The binder covers a largely hydrophobic surface of an SDR family NAD(P)-dependent oxidoreductase from the Terrabacteria group, made of several strands and their flanking helices and loops. All structures and outcomes here come from computation, and none has been measured in the laboratory.

The target sequence is: MIVKLDITSNEQIQASVNAALERFGRIDVLVNNAGYGLLGYFEEMSENLIRQQIETNVFGTMKLTRAVLPTMRKQGTGWIIVISSTSGIKAVEGGSVYSASKFALEGWTEGMSIDLKPFGIQCMLVEPGAFQTYFFNEK

The starting binder is: MITITIDPDDFEESDDVDEESIRAVLQAVFKDRDDFLVMMPGPDGEVEFSRGPAALARALKAIAR

This is the structural model for those sequences.
Amino acid sequence: MIVKLDITSNEQIQASVNAALERFGRIDVLVNNAGYGLLGYFEEMSENLIRQQIETNVFGTMKLTRAVLPTMRKQGTGWIIVISSTSGIKAVEGGSVYSASKFALEGWTEGMSIDLKPFGIQCMLVEPGAFQTYFFNEK
Amino acid sequence: MITITIDPDDFEESDDVDEESIRAVLQAVFKDRDDFLVMMPGPDGEVEFSRGPAALARALKAIAR
Repeated sequence: MIVKLDITSNEQIQASVNAALERFGRIDVLVNNAGYGLLGYFEEMSENLIRQQIETNVFGTMKLTRAVLPTMRKQGTGWIIVISSTSGIKAVEGGSVYSASKFALEGWTEGMSIDLKPFGIQCMLVEPGAFQTYFFNEK
Repeated sequence: MITITIDPDDFEESDDVDEESIRAVLQAVFKDRDDFLVMMPGPDGEVEFSRGPAALARALKAIAR
């Protein structure tokens, strides 16, 4: 099943969760894979571009997770999988704002995992490499 | 908390240990269950709902690339 979702819209997030519950009755695993990489010199980035990076990668992830957690608590089980990056552990040239967003996810997930454990909810961080695309960059 | 890091800087031509580690973690966590629902945002502002460990493994493998 595919449902339209703007990860920054609380209304669309809640609609997606409700659609899942209506059709399936549960949500067992959330994969937080929404996001993108803002690259370039920090001084050349507009404030609006920087805000959009944080809004999508960090706040969007948090909003979606917040919408799903009540269901998982009621179930007594669930997995929150957060897609970070190796840029969330060590910054790279031209990636300062992107790395900031992924570092935020690292700290947030670690803290949240402590809070959620009593509810039977587990967390997983996945840290893919920043340059995984270049077997042939035209793929 | 489980952390899976896919090392991009040290390419080992004959070694795909990170992929096997992902599969092993999925096996340990979800073994033999095929009824669990996966919610995953996709590209283009869509969210996908899929069932079972095969769907989750495909999703994580695609992300890890």

The binder has three strands and two helices. Its first strand pairs with the target backbone from Cys123 to Gly129, its second with the stretch from Asp28 to Val31, and its third with the target's N-terminal end. Every substitution is in the binder, and each variant is made from the running best and compared with it.

Q: What does p.Leu60Phe do in the binder's second helix?

A: It is predicted to be tolerated, with essentially no change in rank. Leucine rests on target Ile81, while phenylalanine also reaches target Met124 and Val126. There seems to be room for a ring, but the added contact brings no clear benefit, and the starting design remains the running best.

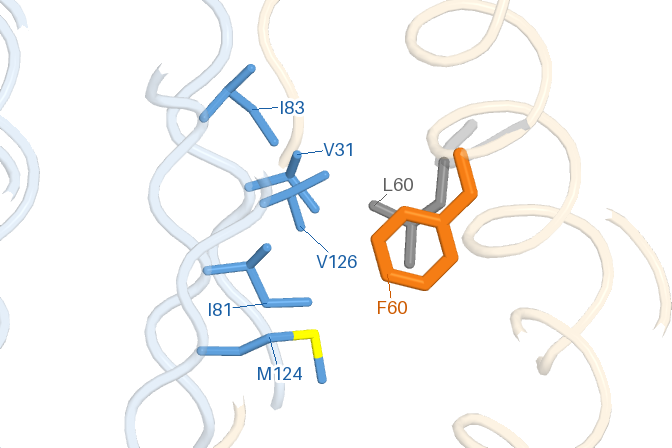
The p.Leu60Phe site near target Ile81, Met124 and Val126, with the old side chain gray, the new one orange and target residues blue. In every panel, a dashed line is a polar contact in that particular model; the text counts only contacts that most of the models share.

Q: How does p.Met39Arg, in the second strand, fare with p.Leu60Ile?

A: The variant ranks worse. Met39 lies against target Ile27 and Leu30, and Leu60 against target Ile81, but the new complex cannot be modelled reliably. Putting a charge among those hydrocarbon side chains is a plausible cause, though neither substitution is isolated.

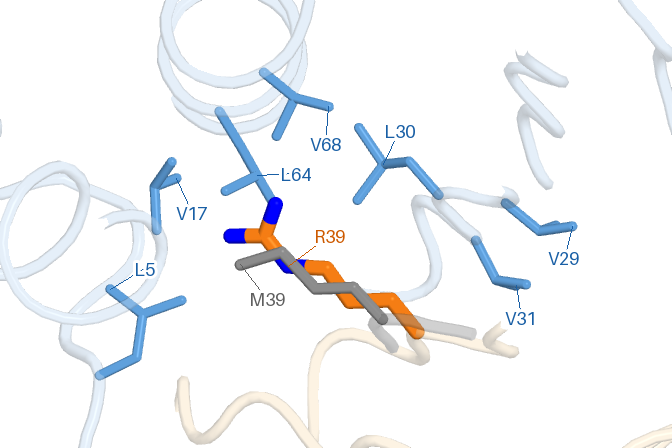
p.Met39Arg, overlaid on the earlier pose, near target Val17, Leu30 and Leu64.

Q: What if p.Glu46Asp shortens an acidic side chain in the third strand?

A: This is predicted to be advantageous. Glutamate touches target Ile2, whereas aspartate meets target Lys4 and forms a salt bridge. The shorter side chain probably holds its charge in a better place for the lysine, and this variant becomes the running best.

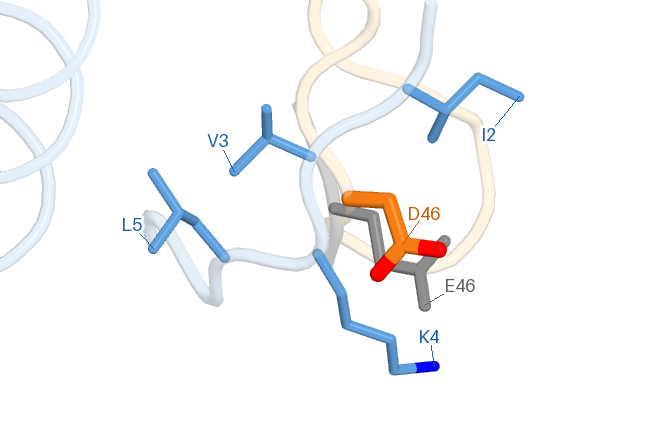
p.Glu46Asp beside target Ile2 and Lys4.

Q: Next door, what comes of p.Val47Ala, with p.Leu56Glu in the second helix?

A: Predicted binding is weaker. Val47 contacts target Leu5 and Leu56 contacts target Ile81, while the variant has no dependable placement. Either trimming the first hydrophobic side chain or charging the second could be responsible.

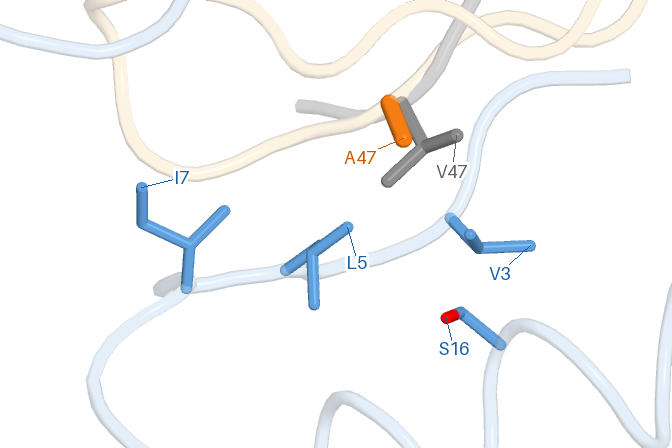
p.Val47Ala near target Val3, Leu5 and Ile7.

Q: How does the first strand take p.Thr3Arg?

A: The substitution is predicted to be damaging. Arginine keeps threonine's contacts with target Leu125 and Glu127 and adds salt bridges to target Glu106, Glu110 and Glu127, while binder Asp46 loses packing against target Lys4. These contacts do not readily explain the result, though the cost of immobilizing and desolvating a long, charged side chain may cancel the gain.

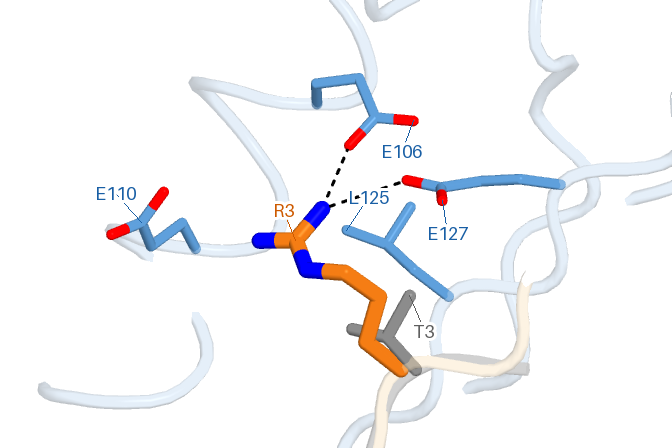
p.Thr3Arg with target Glu106, Glu110 and Glu127.

Q: What follows from p.Phe49Gly in the third strand, together with p.Leu56Ile?

A: Predicted binding is far weaker. Phe49 covers target Val3, Ala20 and Phe24, and Leu56 touches target Ile81; no trustworthy pose emerges after the change. Glycine removes the whole ring and loosens the strand, making it the likelier cause, although the isoleucine may contribute.

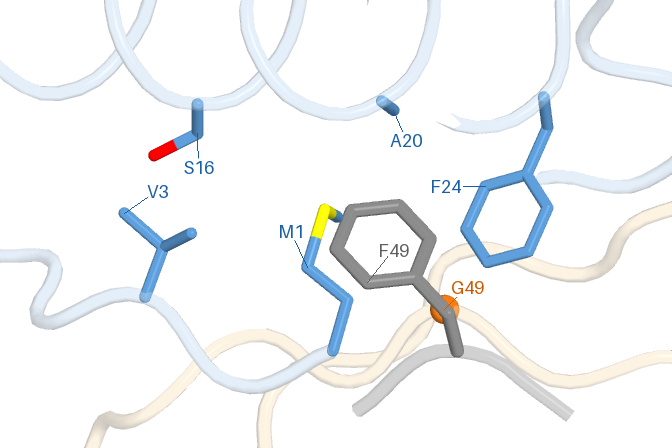
p.Phe49Gly facing target Val3, Ala20 and Phe24.

Q: What about p.Asp35Tyr, in the loop before the second strand?

A: It ranks worse. Aspartate only grazes target Asp28, while tyrosine settles against target Phe24 and Arg26. However, binder Phe36 loses contact with target Asp28, and binder Leu37 loses both its packing on target Phe24 and a backbone hydrogen bond to that aspartate. The ring appears to gain its place at its neighbours' expense.

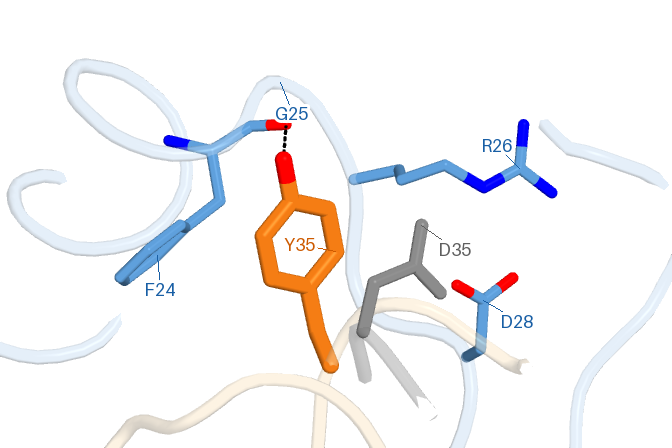
p.Asp35Tyr near target Phe24, Arg26 and Asp28, with the old binder overlaid on the new pose.

Q: Suppose p.Val29Ile, p.Met39Ala, p.Gly45Pro and p.Val47Asp arrive together?

A: The modelled interaction gets weaker, and the binding mode becomes uncertain. Beforehand, Val29 in the first helix touches target Trp79 and Met124, Met39 and Val47 supply hydrophobic packing, and Gly45 skims target Leu5. Lost packing could explain this, as could a proline that cannot donate a backbone hydrogen bond in the third strand.

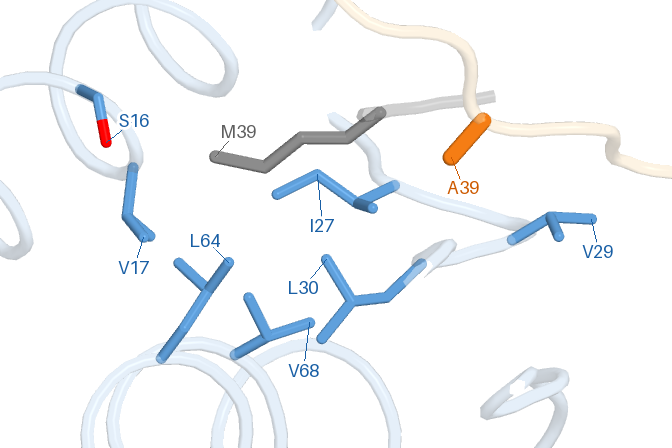
p.Met39Ala, overlaid on the earlier pose, near target Ser16, Ile27 and Leu30.

Q: Just beyond the first strand, what is the effect of p.Pro8Glu?

A: It is predicted to be damaging. Proline sits against target Gly129, and glutamate contacts target Ala130 and Phe131 instead. The acid finds no salt bridge there, which may matter, but the contacts give no clear explanation.

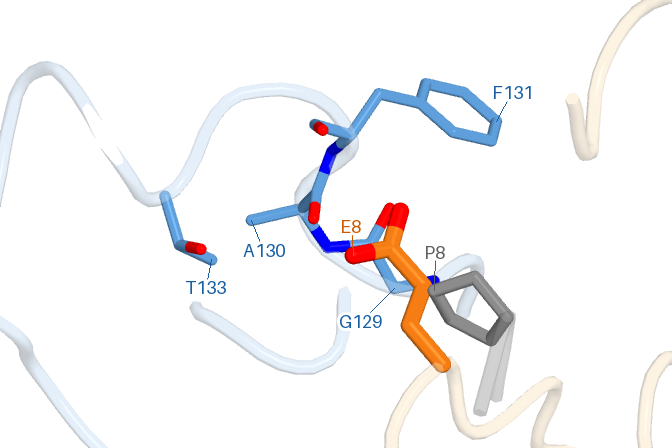
p.Pro8Glu beside target Gly129, Ala130 and Phe131.

Q: How do p.Ile6Tyr, p.Leu37Lys, p.Val38Met and p.Leu60Phe behave as a set?

A: They rank worse, with no reliable pose. In the running best, Ile6 pairs with the target backbone, while Leu37, Val38 and Leu60 touch target Phe24, Val29 and Val126, respectively. Since p.Leu60Phe was tolerated earlier, suspicion falls on the added bulk or charge in the paired strands.

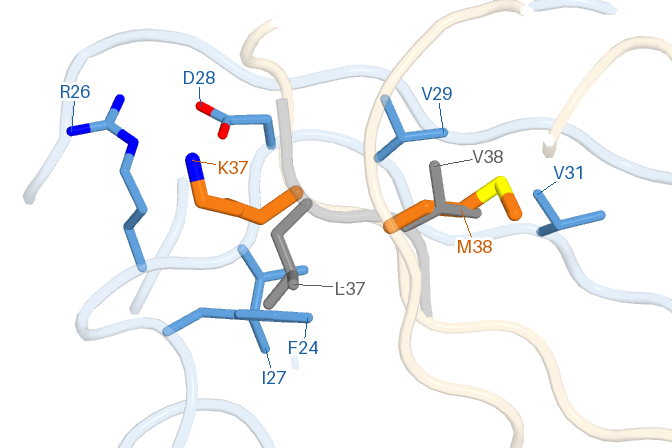
p.Leu37Lys and p.Val38Met near target Phe24, Arg26 and Val29.

Q: What happens with p.Ile4Leu in the first strand and p.Ser50Val in the third?

A: The pair is predicted to be tolerated, leaving the running best in place. Position 4 keeps its backbone hydrogen bonds to target Leu125 and Glu127, its side chain shifting from target Met124 to Val126. Position 50 makes no lasting contact either way. Binder Arg33 gains a salt bridge and Asp46 loses one, perhaps an even trade.

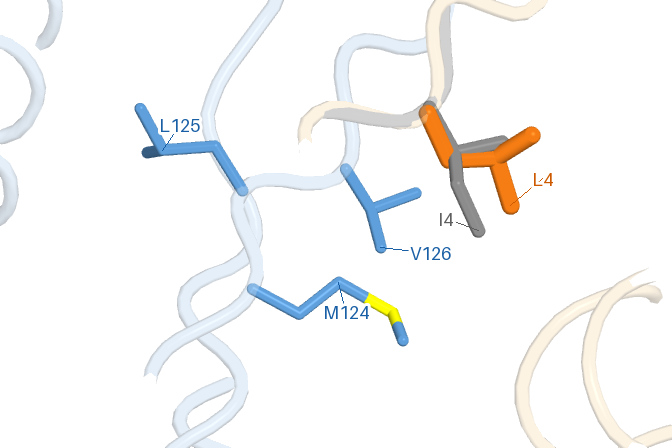
p.Ile4Leu against target Met124, Leu125 and Val126.

Q: And p.Ile4Tyr with p.Val29Leu?

A: Here predicted binding is weaker. The backbone pairing at position 4 survives, but both positions lose contact with target Met124, and binder Asp46 loses its salt bridge. Tyrosine, unlike leucine at position 4, finds no replacement packing and may fit poorly, although the helix substitution could also be responsible.

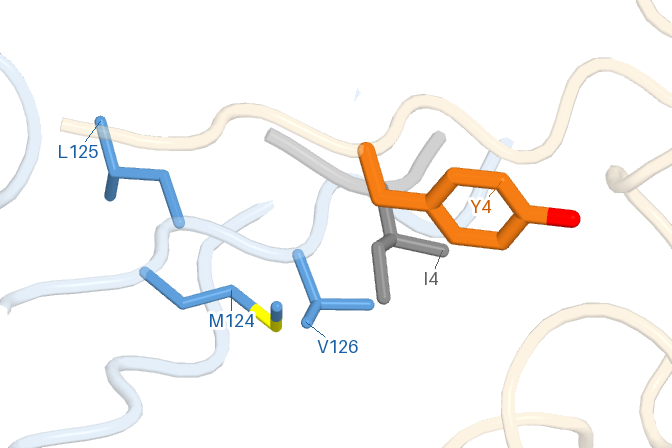
p.Ile4Tyr near target Met124, Leu125 and Val126.

Q: What does p.Met39Tyr do on its own?

A: The modelled interaction gets weaker. Methionine fits among target Ser16, Ile27 and Leu30, whereas the tyrosine variant cannot be placed with confidence. Taken with the arginine and alanine variants, this suggests a site suited to a long, flexible, nonpolar side chain.

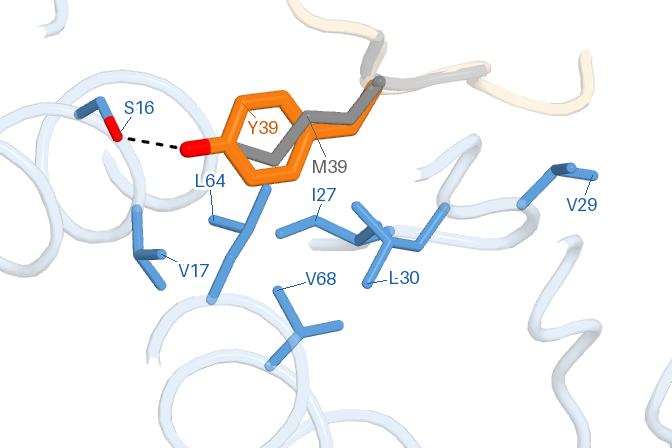
p.Met39Tyr among target Ser16, Ile27 and Leu30.

Q: Where do p.Ile2Val, p.Pro8Arg, p.Leu37Ile and p.Val47Ile lead?

A: Together they are predicted to be advantageous and give a new running best. Positions 2, 8 and 47 keep their contacts, while Ile37 adds target Arg26 to its contact with target Phe24. Elsewhere, binder Arg33 gains a salt bridge to target Asp28, and binder Thr3 loses its packing. Beta-branched residues suit strands, so Ile37 may help, but the credit cannot be divided.

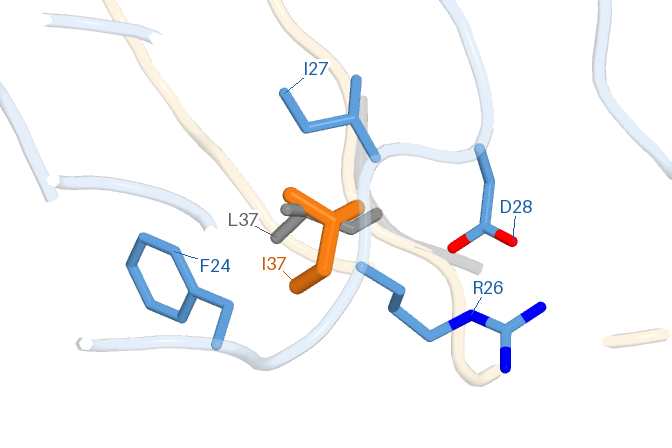
p.Leu37Ile beside target Phe24, Arg26 and Asp28.

Q: At the end of the second strand, what do p.Met40Leu and p.Pro41Leu do?

A: Predicted binding is stronger, and both are carried forward. Position 40 keeps target Val31 but lets go of target Asn33. Pro41 touches only target Leu64; Leu41 also reaches target Ile7 and Ala34 and makes backbone hydrogen bonds with target Val31 and Asn33. Replacing proline frees a backbone NH, which probably extends the strand pairing, though the two substitutions are not separated.

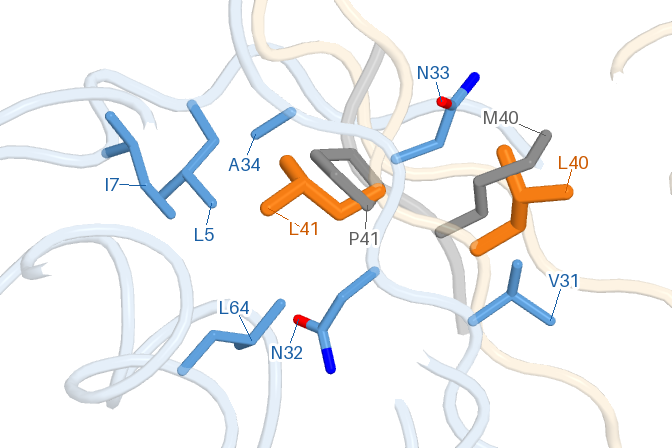
p.Pro41Leu and p.Met40Leu near target Ile7, Val31, Asn33 and Leu64.

Q: What is the result of p.Val29Ala with p.Leu40Glu?

A: This variant ranks worse. Position 29 still touches target Trp79 and position 40 still touches target Val31, so lost partners do not explain it. Alanine offers less surface, and glutamate puts a charge beside a hydrophobic residue; either might be costly.

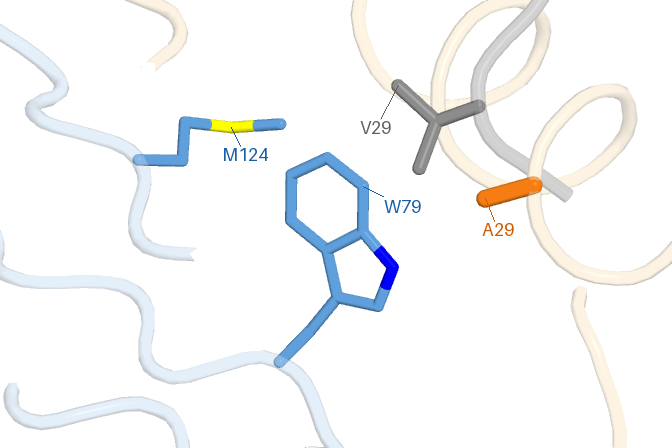
p.Val29Ala near target Trp79 and Met124.

Q: At the binder's N-terminus, how do p.Met1Pro and p.Ile4Val fare?

A: The modelled interaction gets stronger, making this the running best. Proline keeps methionine's contacts with target Glu110, Ser113 and Cys123 but drops Thr109 and Leu125, and Val4 preserves the backbone pairing. Binder Thr3, Ile6 and Arg8 gain packing, while binder Arg33 loses both its salt bridge and its proximity to the like-charged target Arg26. The smaller residues may together let the strand settle more closely.

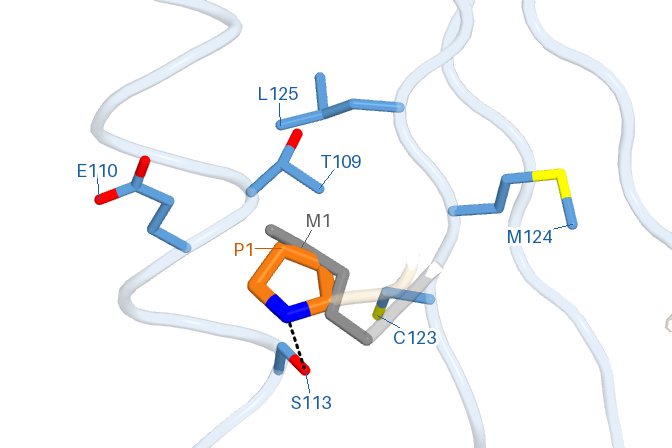
p.Met1Pro near target Glu110, Ser113 and Cys123.

Q: What comes of p.Val2Ile, p.Ile37Leu, p.Leu41Gln and p.Pro43Ala?

A: The combination ranks far worse. The first two restore starting residues, with Leu37 giving up target Arg26. Gln41 loses target Ile7 and a backbone hydrogen bond to target Ala34. In the following loop, Ala43 gains backbone bonds to target Asn33 and Gly35, where proline made little contact. A polar amide at the hydrophobic position 41 site plausibly outweighs that gain, but its effect is not isolated.

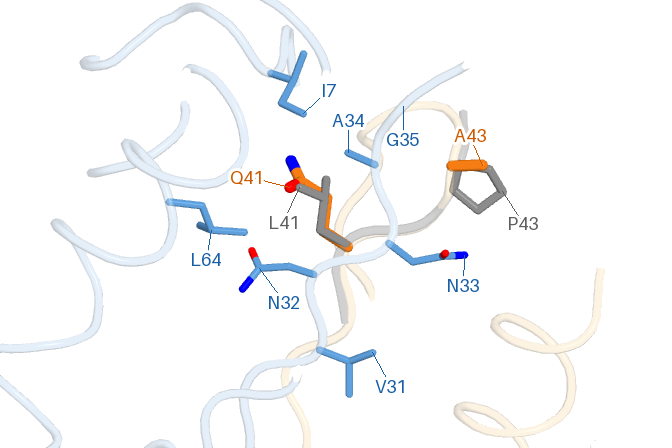
p.Leu41Gln and p.Pro43Ala near target Ile7, Asn33, Gly35 and Leu64.

Q: How about p.Asp9Thr, p.Val29Met, p.Ile47Leu and p.Phe49Tyr?

A: Predicted binding is much weaker. Loop position 9 stays peripheral, and Met29 exchanges target Val29 for Met124. Leu47 loses target Leu64, while Tyr49 hydrogen-bonds to the backbone of target Ser16 but loses packing on that residue and on target Val3. The new hydrogen bond may be poor compensation for looser third-strand packing, though any of the substitutions could contribute.

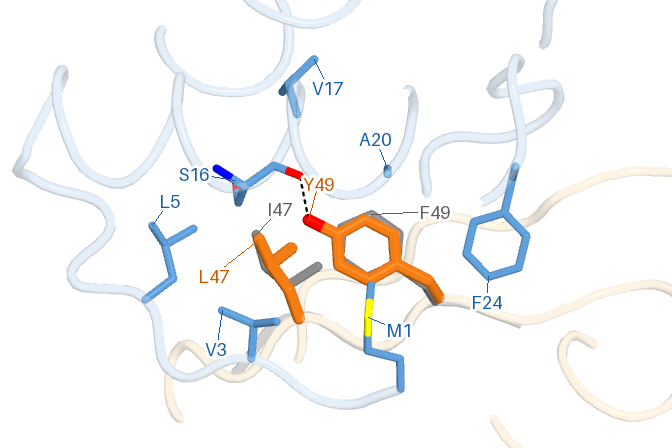
p.Phe49Tyr and p.Ile47Leu near target Val3, Leu5, Ser16 and Phe24.

The overall best design carries p.Met1Pro, p.Ile2Val, p.Ile4Val, p.Pro8Arg, p.Leu37Ile, p.Met40Leu, p.Pro41Leu, p.Glu46Asp and p.Val47Ile. It ranks far better than the start, and its interface is predicted with confidence.

Its sequence is: PVTVTIDRDDFEESDDVDEESIRAVLQAVFKDRDDFIVMLLGPDGDIEFSRGPAALARALKAIAR

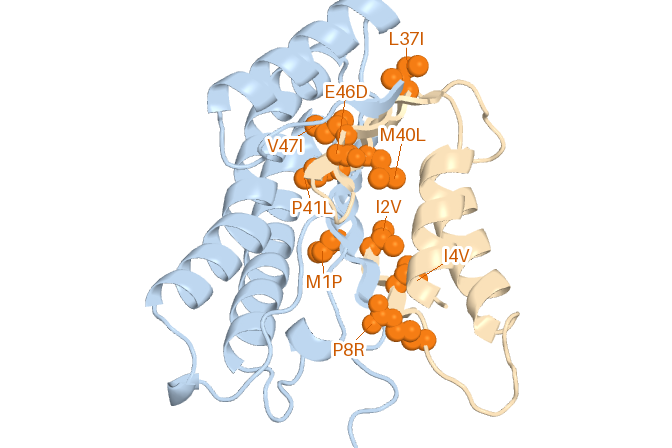
The whole final complex, with the target pale blue, the binder pale orange and side chains that differ from the start as orange spheres.

For this target, the predictions favor three binder strands paired with the target backbone and supported by well-fitted hydrophobic side chains. The first does well with compact residues: Pro1, Val2, Thr3 and Val4. The second favors Ile37 against target Phe24, flexible Met39 against target Ile27 and Leu30, and Leu41 reaching target Ile7 and Leu64. The third favors a short acid at position 46 for target Lys4, Ile47 against target Leu5, and Phe49 across target Val3, Ala20 and Phe24. In the first helix, Val29 beside target Trp79 seems worth keeping.

The clearest substitutions to avoid, each tested alone, are arginine at binder position 3, glutamate at 8, and tyrosine at 35 or 39. The combined variants also argue against shrinking the main hydrophobic side chains or making them polar. Extra contacts and salt bridges do not by themselves ensure stronger predicted binding, especially when they disturb existing packing or strand pairing.